Client: The target is N-(5'-phosphoribosyl)anthranilate isomerase from an Actinomycetes bacterium.

Target sequence: MLASEEFIIKICGITTEADALMCVSQGANAIGFVFAPSIRQMVPGEARDIVKRLPEDVTAVGVFRNEDKIRVIEIAEEVGLTAVQLHGLESVDEIAFLRDFIPTVIKALPAESGELGLFDHSHADFLLLDGENPGSGESHDWGPLGRNYLRTPIVAAGGLTPFNVGQVARSLPVRGVDVSTGVESGPGRKDPELVADFIRAARQGYAERLPSIGNYPQSEEDQ

Starting minibinder: SDEERVERFLRILEKFLRRRLGGELAESIMEIIKRYPIDDVSEEELKELMEEVAAKLKGSVSEEKAEEIVDKLYEAIVEFKELLREENR

Consultant: Every structure and binding outcome discussed here is computed rather than measured.

Client: What does p.Arg5Ser do? In the binder's first helix, Arg5 forms a salt bridge with target Glu74 and lies near the similarly charged target Arg71.

Consultant: The mutant comes out far behind the starting design in the prediction, with no reliable binding pose. Serine is short and neutral, so losing the salt bridge probably costs more than easing the repulsion saves.

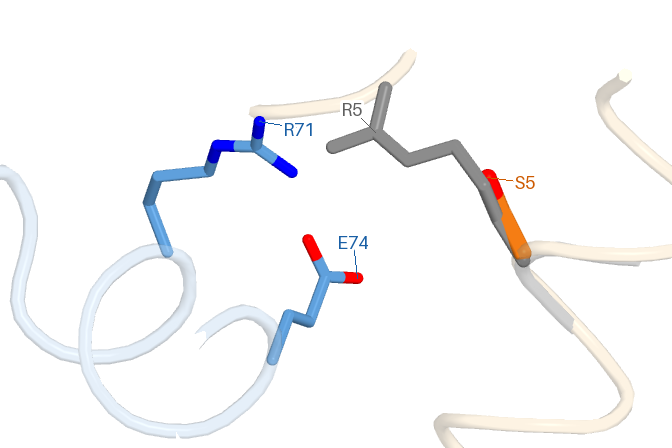
Close-up of p.Arg5Ser by target Arg71 and Glu74, with the old side chain gray, the new one orange and target residues blue. These views use one predicted model apiece and draw its polar contacts as dashes; the text counts only contacts that most of the models share.

Client: What about p.Arg5Tyr together with p.Glu75Lys and p.Phe80Tyr? In the binder's fourth helix, Glu75 pairs with target Lys69 and rests on target Phe97, while Phe80 contacts target Ile70.

Consultant: The predicted effect is strongly negative. No dependable pose emerges. The mutant gives up salt-bridging side chains and may set lysine against lysine, but no single mutation can be blamed.

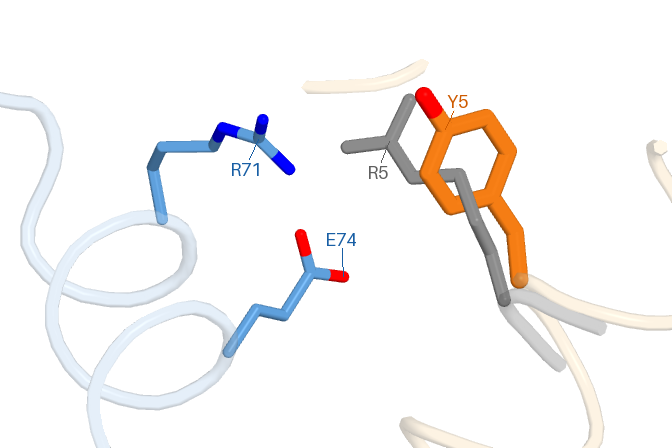
Close-up of p.Arg5Tyr with target Arg71 and Glu74.

Client: Suppose p.Glu75Phe alone replaces the glutamate touching target Lys69 and Phe97?

Consultant: It underperforms badly in silico. The new ring only grazes target Phe97, and binder Lys72 loses its packing there. Binder Glu79 picks up a salt bridge to target Lys69, and binder Arg8 meets target Glu74, but these apparently cannot replace the original charge pair.

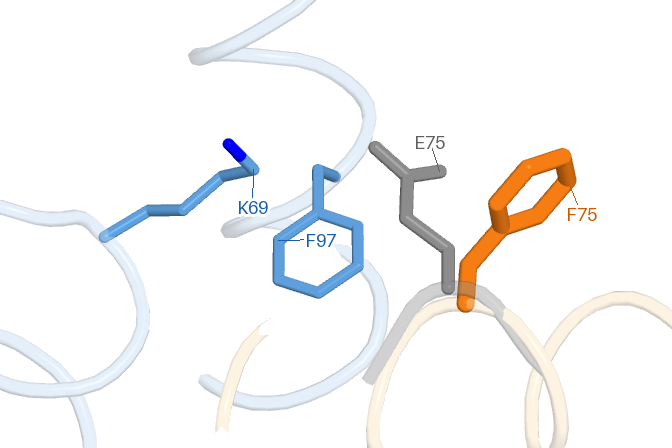
Close-up of p.Glu75Phe with target Lys69 and Phe97.

Client: Arg20, in the binder's first helix, forms a salt bridge with target Asp100. How does p.Arg20Tyr fare?

Consultant: This one comes out behind in the prediction. Tyrosine lies against Asp100 and hydrogen-bonds to it. Binder Arg19 also gains a hydrogen bond to the backbone of target Arg99, and binder Glu79 pairs with target Lys69. Even so, a neutral hydroxyl seems a poorer partner for the aspartate than a positive charge.

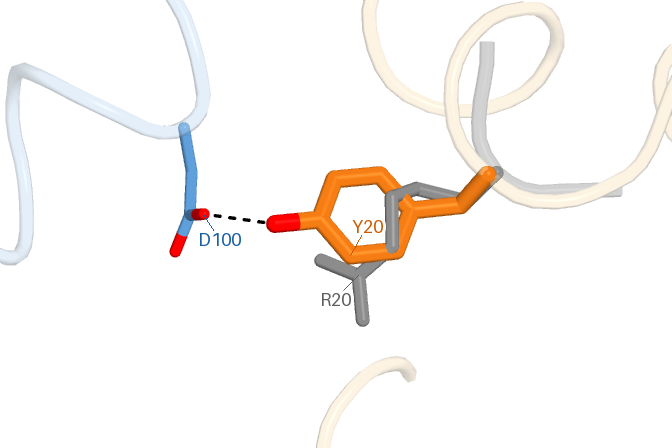
Close-up of p.Arg20Tyr with target Asp100.

Client: And p.Lys72Tyr? From the binder's fourth helix, Lys72 lies against target Phe97 and Asp100, making a salt bridge with the latter.

Consultant: The predicted effect is large and negative. The complex has no trustworthy pose, leaving no new contacts to interpret. A bulky, rigid ring may simply not fit here.

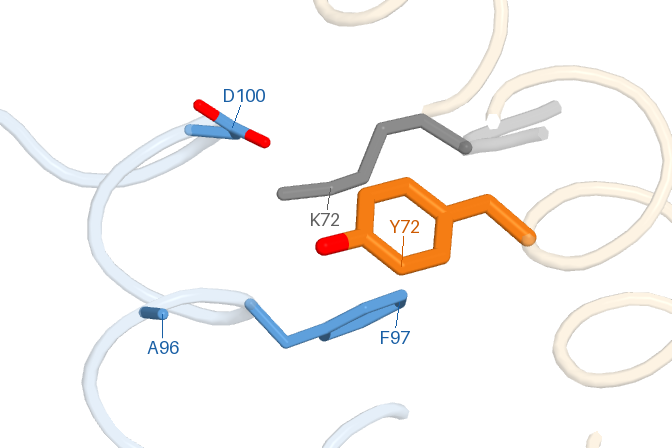
Close-up of p.Lys72Tyr with target Ala96, Phe97 and Asp100.

Client: Ile12, in the binder's first helix, nestles against target Ile73, Glu77 and Phe101. What happens with p.Ile12Leu?

Consultant: The mutant underperforms by a wide margin in silico. Leucine keeps Ile73 and Phe101 but loses Glu77, and binder Lys72 slips off target Phe97. The two side chains are equally large and both hydrophobic, which suggests that isoleucine's branching near the backbone matters.

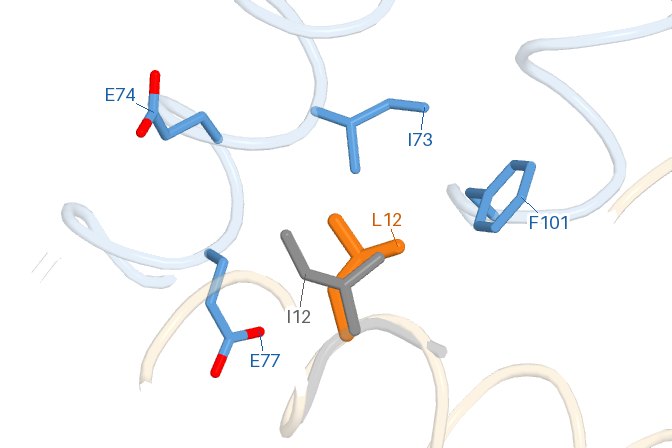
Close-up of p.Ile12Leu with target Ile73, Glu74, Glu77 and Phe101.

Client: What if p.Glu75Ala trims the side chain that reaches target Lys69 and Phe97?

Consultant: It comes out well behind in the prediction. Alanine hardly reaches Phe97, binder Lys72 loses that contact too, and binder Glu79 again takes over the pairing with Lys69. A small neutral residue suffers as a large one does, pointing to the missing charge.

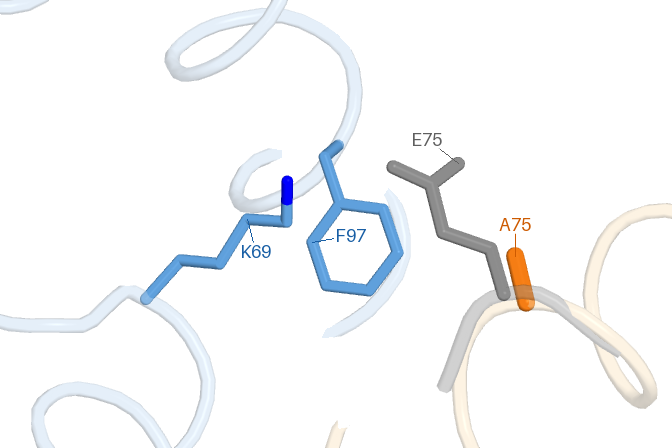
Close-up of p.Glu75Ala with target Lys69 and Phe97.

Client: How does p.Ile12Met do in isoleucine's place against target Ile73, Glu77 and Phe101?

Consultant: The predicted effect is negative, though less severe than with leucine. Methionine holds Ile73 and Glu77 but misses Phe101, while binder Leu83 loses touch with target Asp68. Its flexible chain may adapt somewhat without reproducing isoleucine's fit.

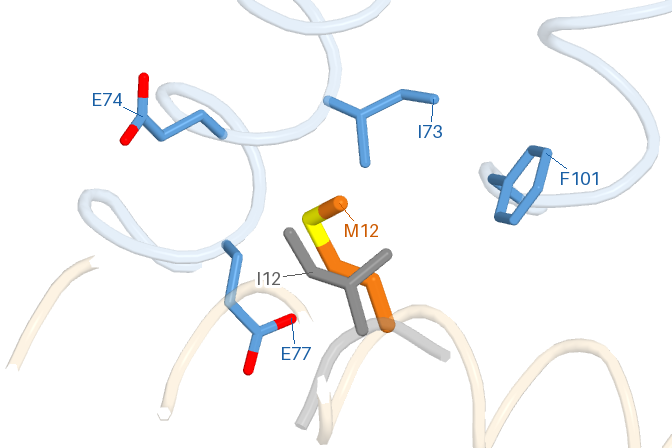
Close-up of p.Ile12Met with target Ile73, Glu74, Glu77 and Phe101.

Client: What does p.Arg5Val do to the position that pairs with target Glu74, near target Arg71?

Consultant: It underperforms heavily in silico. Valine only brushes Glu74, and binder Lys72 comes away from target Phe97. Like serine and tyrosine, valine cannot form the salt bridge, which is the likely common problem.

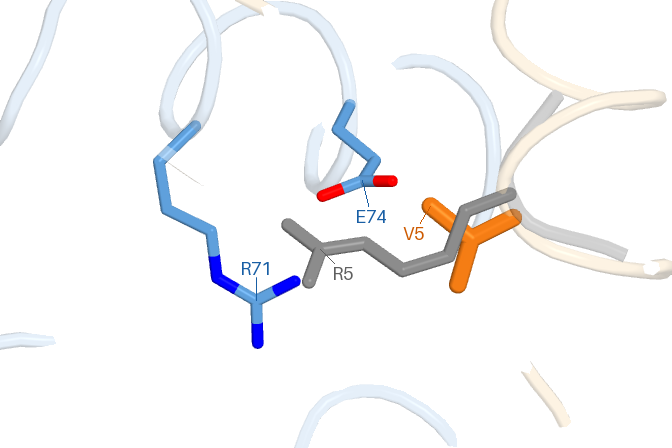
Close-up of p.Arg5Val with target Arg71 and Glu74.

Client: And p.Glu75Trp, again replacing the partner of target Lys69 and Phe97?

Consultant: That comes out far behind in the prediction. Tryptophan finds no lasting target contact. Binder Glu79 trades packing on Lys69 for a salt bridge, binder Leu83 leaves target Asp68, and binder Glu68 approaches the like-charged target Asp100. Hydrophobic bulk seems no substitute for glutamate, so the starting design remains the current lead.

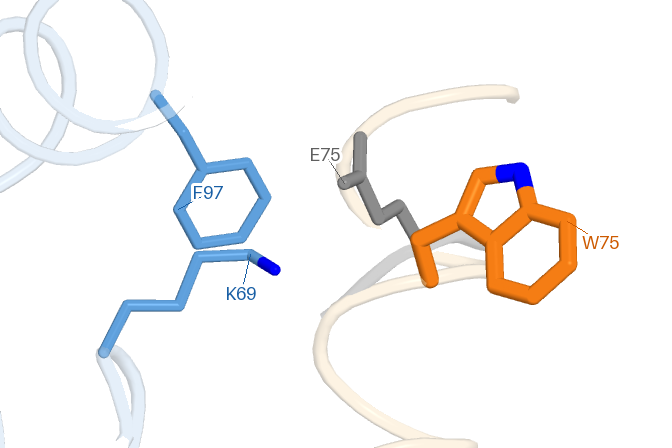
Close-up of p.Glu75Trp with target Lys69 and Phe97.

Client: Tyr74, in the binder's fourth helix, has no consistent contact with the target. What about p.Tyr74Ser?

Consultant: The mutant outperforms the starting design in silico and becomes the current lead. Serine makes no consistent contact either, so the contacts do not explain the gain.

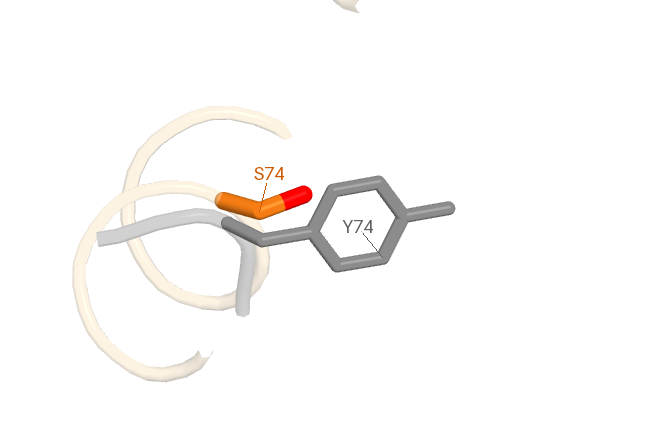
Close-up of p.Tyr74Ser, with no target residue near enough to be drawn.

Client: On that background, what do p.Ser60Arg, p.Lys72Thr and p.Glu86Arg do together? Binder Lys72 touches target Phe97 and pairs with target Asp100. Ser60, in a binder loop, and Glu86, in the fourth helix, have no stable target contacts.

Consultant: The predicted effect is positive, and all three carry forward in the current lead. Binder Thr72 hydrogen-bonds to target Asp100 and lies against target Phe101, while binder Ala76 now meets target Phe97. Binder Arg86 forms a salt bridge with target Asp68, and Arg60 stays out of contact.

The added charge pair and a compact residue at 72 may both help, but their effects cannot be separated. Lysine's charge at 72 is evidently dispensable in this combination, so tyrosine's problem may well be size.

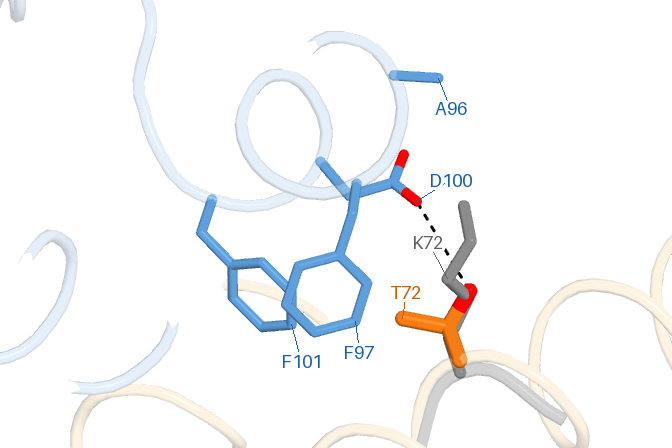
Close-up of p.Lys72Thr with target Ala96, Phe97, Asp100 and Phe101.

Client: Glu79, in the binder's fourth helix, contacts target Lys69 and Ile70 and sits near target Asp68, also negative. How does p.Glu79Gly fare?

Consultant: It comes out ahead in the prediction and joins the current lead. Glycine makes only faint contact with Ile70. It offers less packing and usually destabilizes helices, so relief of the repulsion with Asp68 is a plausible reason for the gain.

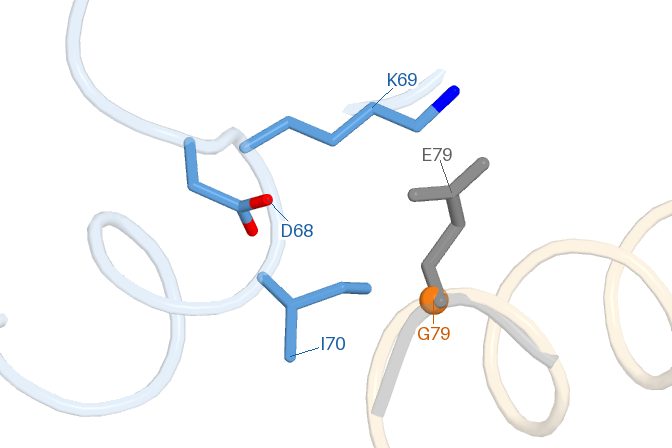
Close-up of p.Glu79Gly with target Asp68, Lys69 and Ile70.

Client: What about combining p.Ile12Ala, p.Leu13Ala and p.Leu83Tyr? Binder Ile12 contacts target Ile73, Glu77 and Phe101, and its neighbor Leu13 just skims Phe101. Leu83, in the fourth helix, rests on target Asp68, Ile70 and Arg71.

Consultant: The combination underperforms the current lead in silico and is not kept. Ala12 only grazes isoleucine's partners, and Ala13 still skims Phe101. Tyr83 keeps Ile70 and Arg71 but exchanges Asp68 for target Glu74. Binder Arg8 also meets Glu74, while binder Arg5 loses its salt bridge there and moves away from Arg71. Thinner packing and the lost bridge could both contribute, though no mutation is isolated.

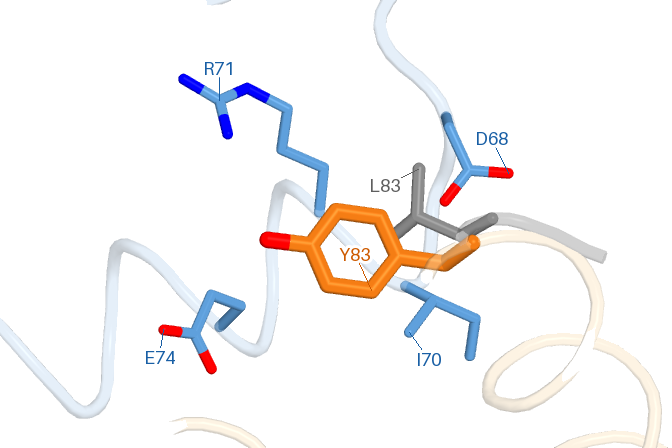
Close-up of p.Leu83Tyr with target Asp68, Ile70, Arg71 and Glu74.

Client: Phe16, in the binder's first helix, lies against target Asp100 and Phe101. What does p.Phe16Arg do?

Consultant: The predicted effect is sharply negative. Arginine keeps both contacts and adds a salt bridge to Asp100. Binder Thr72 gains contact with target Phe97, while binder Arg8 loses target Glu77. An aromatic ring probably suits Phe101 better than a charged group that is costly to bury, even with the extra bridge.

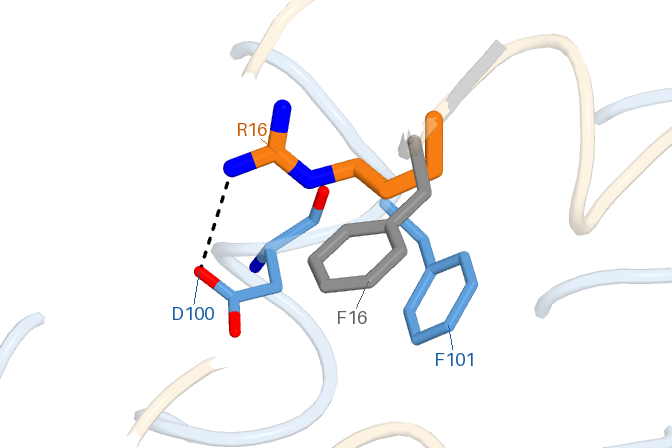
Close-up of p.Phe16Arg with target Asp100 and Phe101.

Client: Which design is best overall?

Consultant: The one carrying p.Ser60Arg, p.Lys72Thr, p.Tyr74Ser, p.Glu79Gly and p.Glu86Arg. It comes out far ahead of the start in the prediction, with a confidently modelled interface.

Final sequence: SDEERVERFLRILEKFLRRRLGGELAESIMEIIKRYPIDDVSEEELKELMEEVAAKLKGRVSEEKAEEIVDTLSEAIVGFKELLRRENR

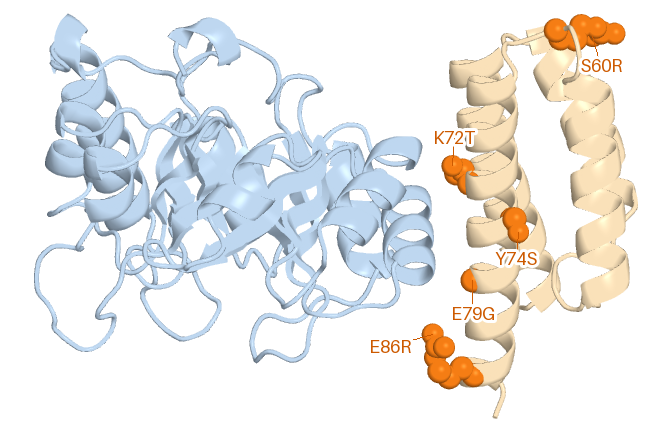
The whole final complex, with the target pale blue, the binder pale orange and side chains that differ from the start as orange spheres.

Client: What does this target want from a binder?

Consultant: The predictions favor closely fitted hydrophobic side chains surrounded by matched charges, presented by the binder's first and fourth helices. Binder Ile12 fits against target Ile73, Glu77 and Phe101, and binder Phe16 covers Phe101. Binder Phe9, Phe80 and Leu83 gather around target Ile70, and binder Ala76 meets target Phe97, though these positions are not tested singly.

Among the charges, the best support is for binder Arg5 with target Glu74, binder Arg20 with target Asp100, and binder Glu75 with target Lys69. The final model also pairs binder Lys15 with target Glu77 and binder Arg86 with target Asp68. Compact threonine at binder position 72, against target Phe101, is favored as part of a combination.

The predictions argue against removing the charges at binder positions 5, 20 and 75, reshaping Ile12, swapping Phe16 for arginine, placing tyrosine at 72, or keeping glutamate at 79 beside target Asp68.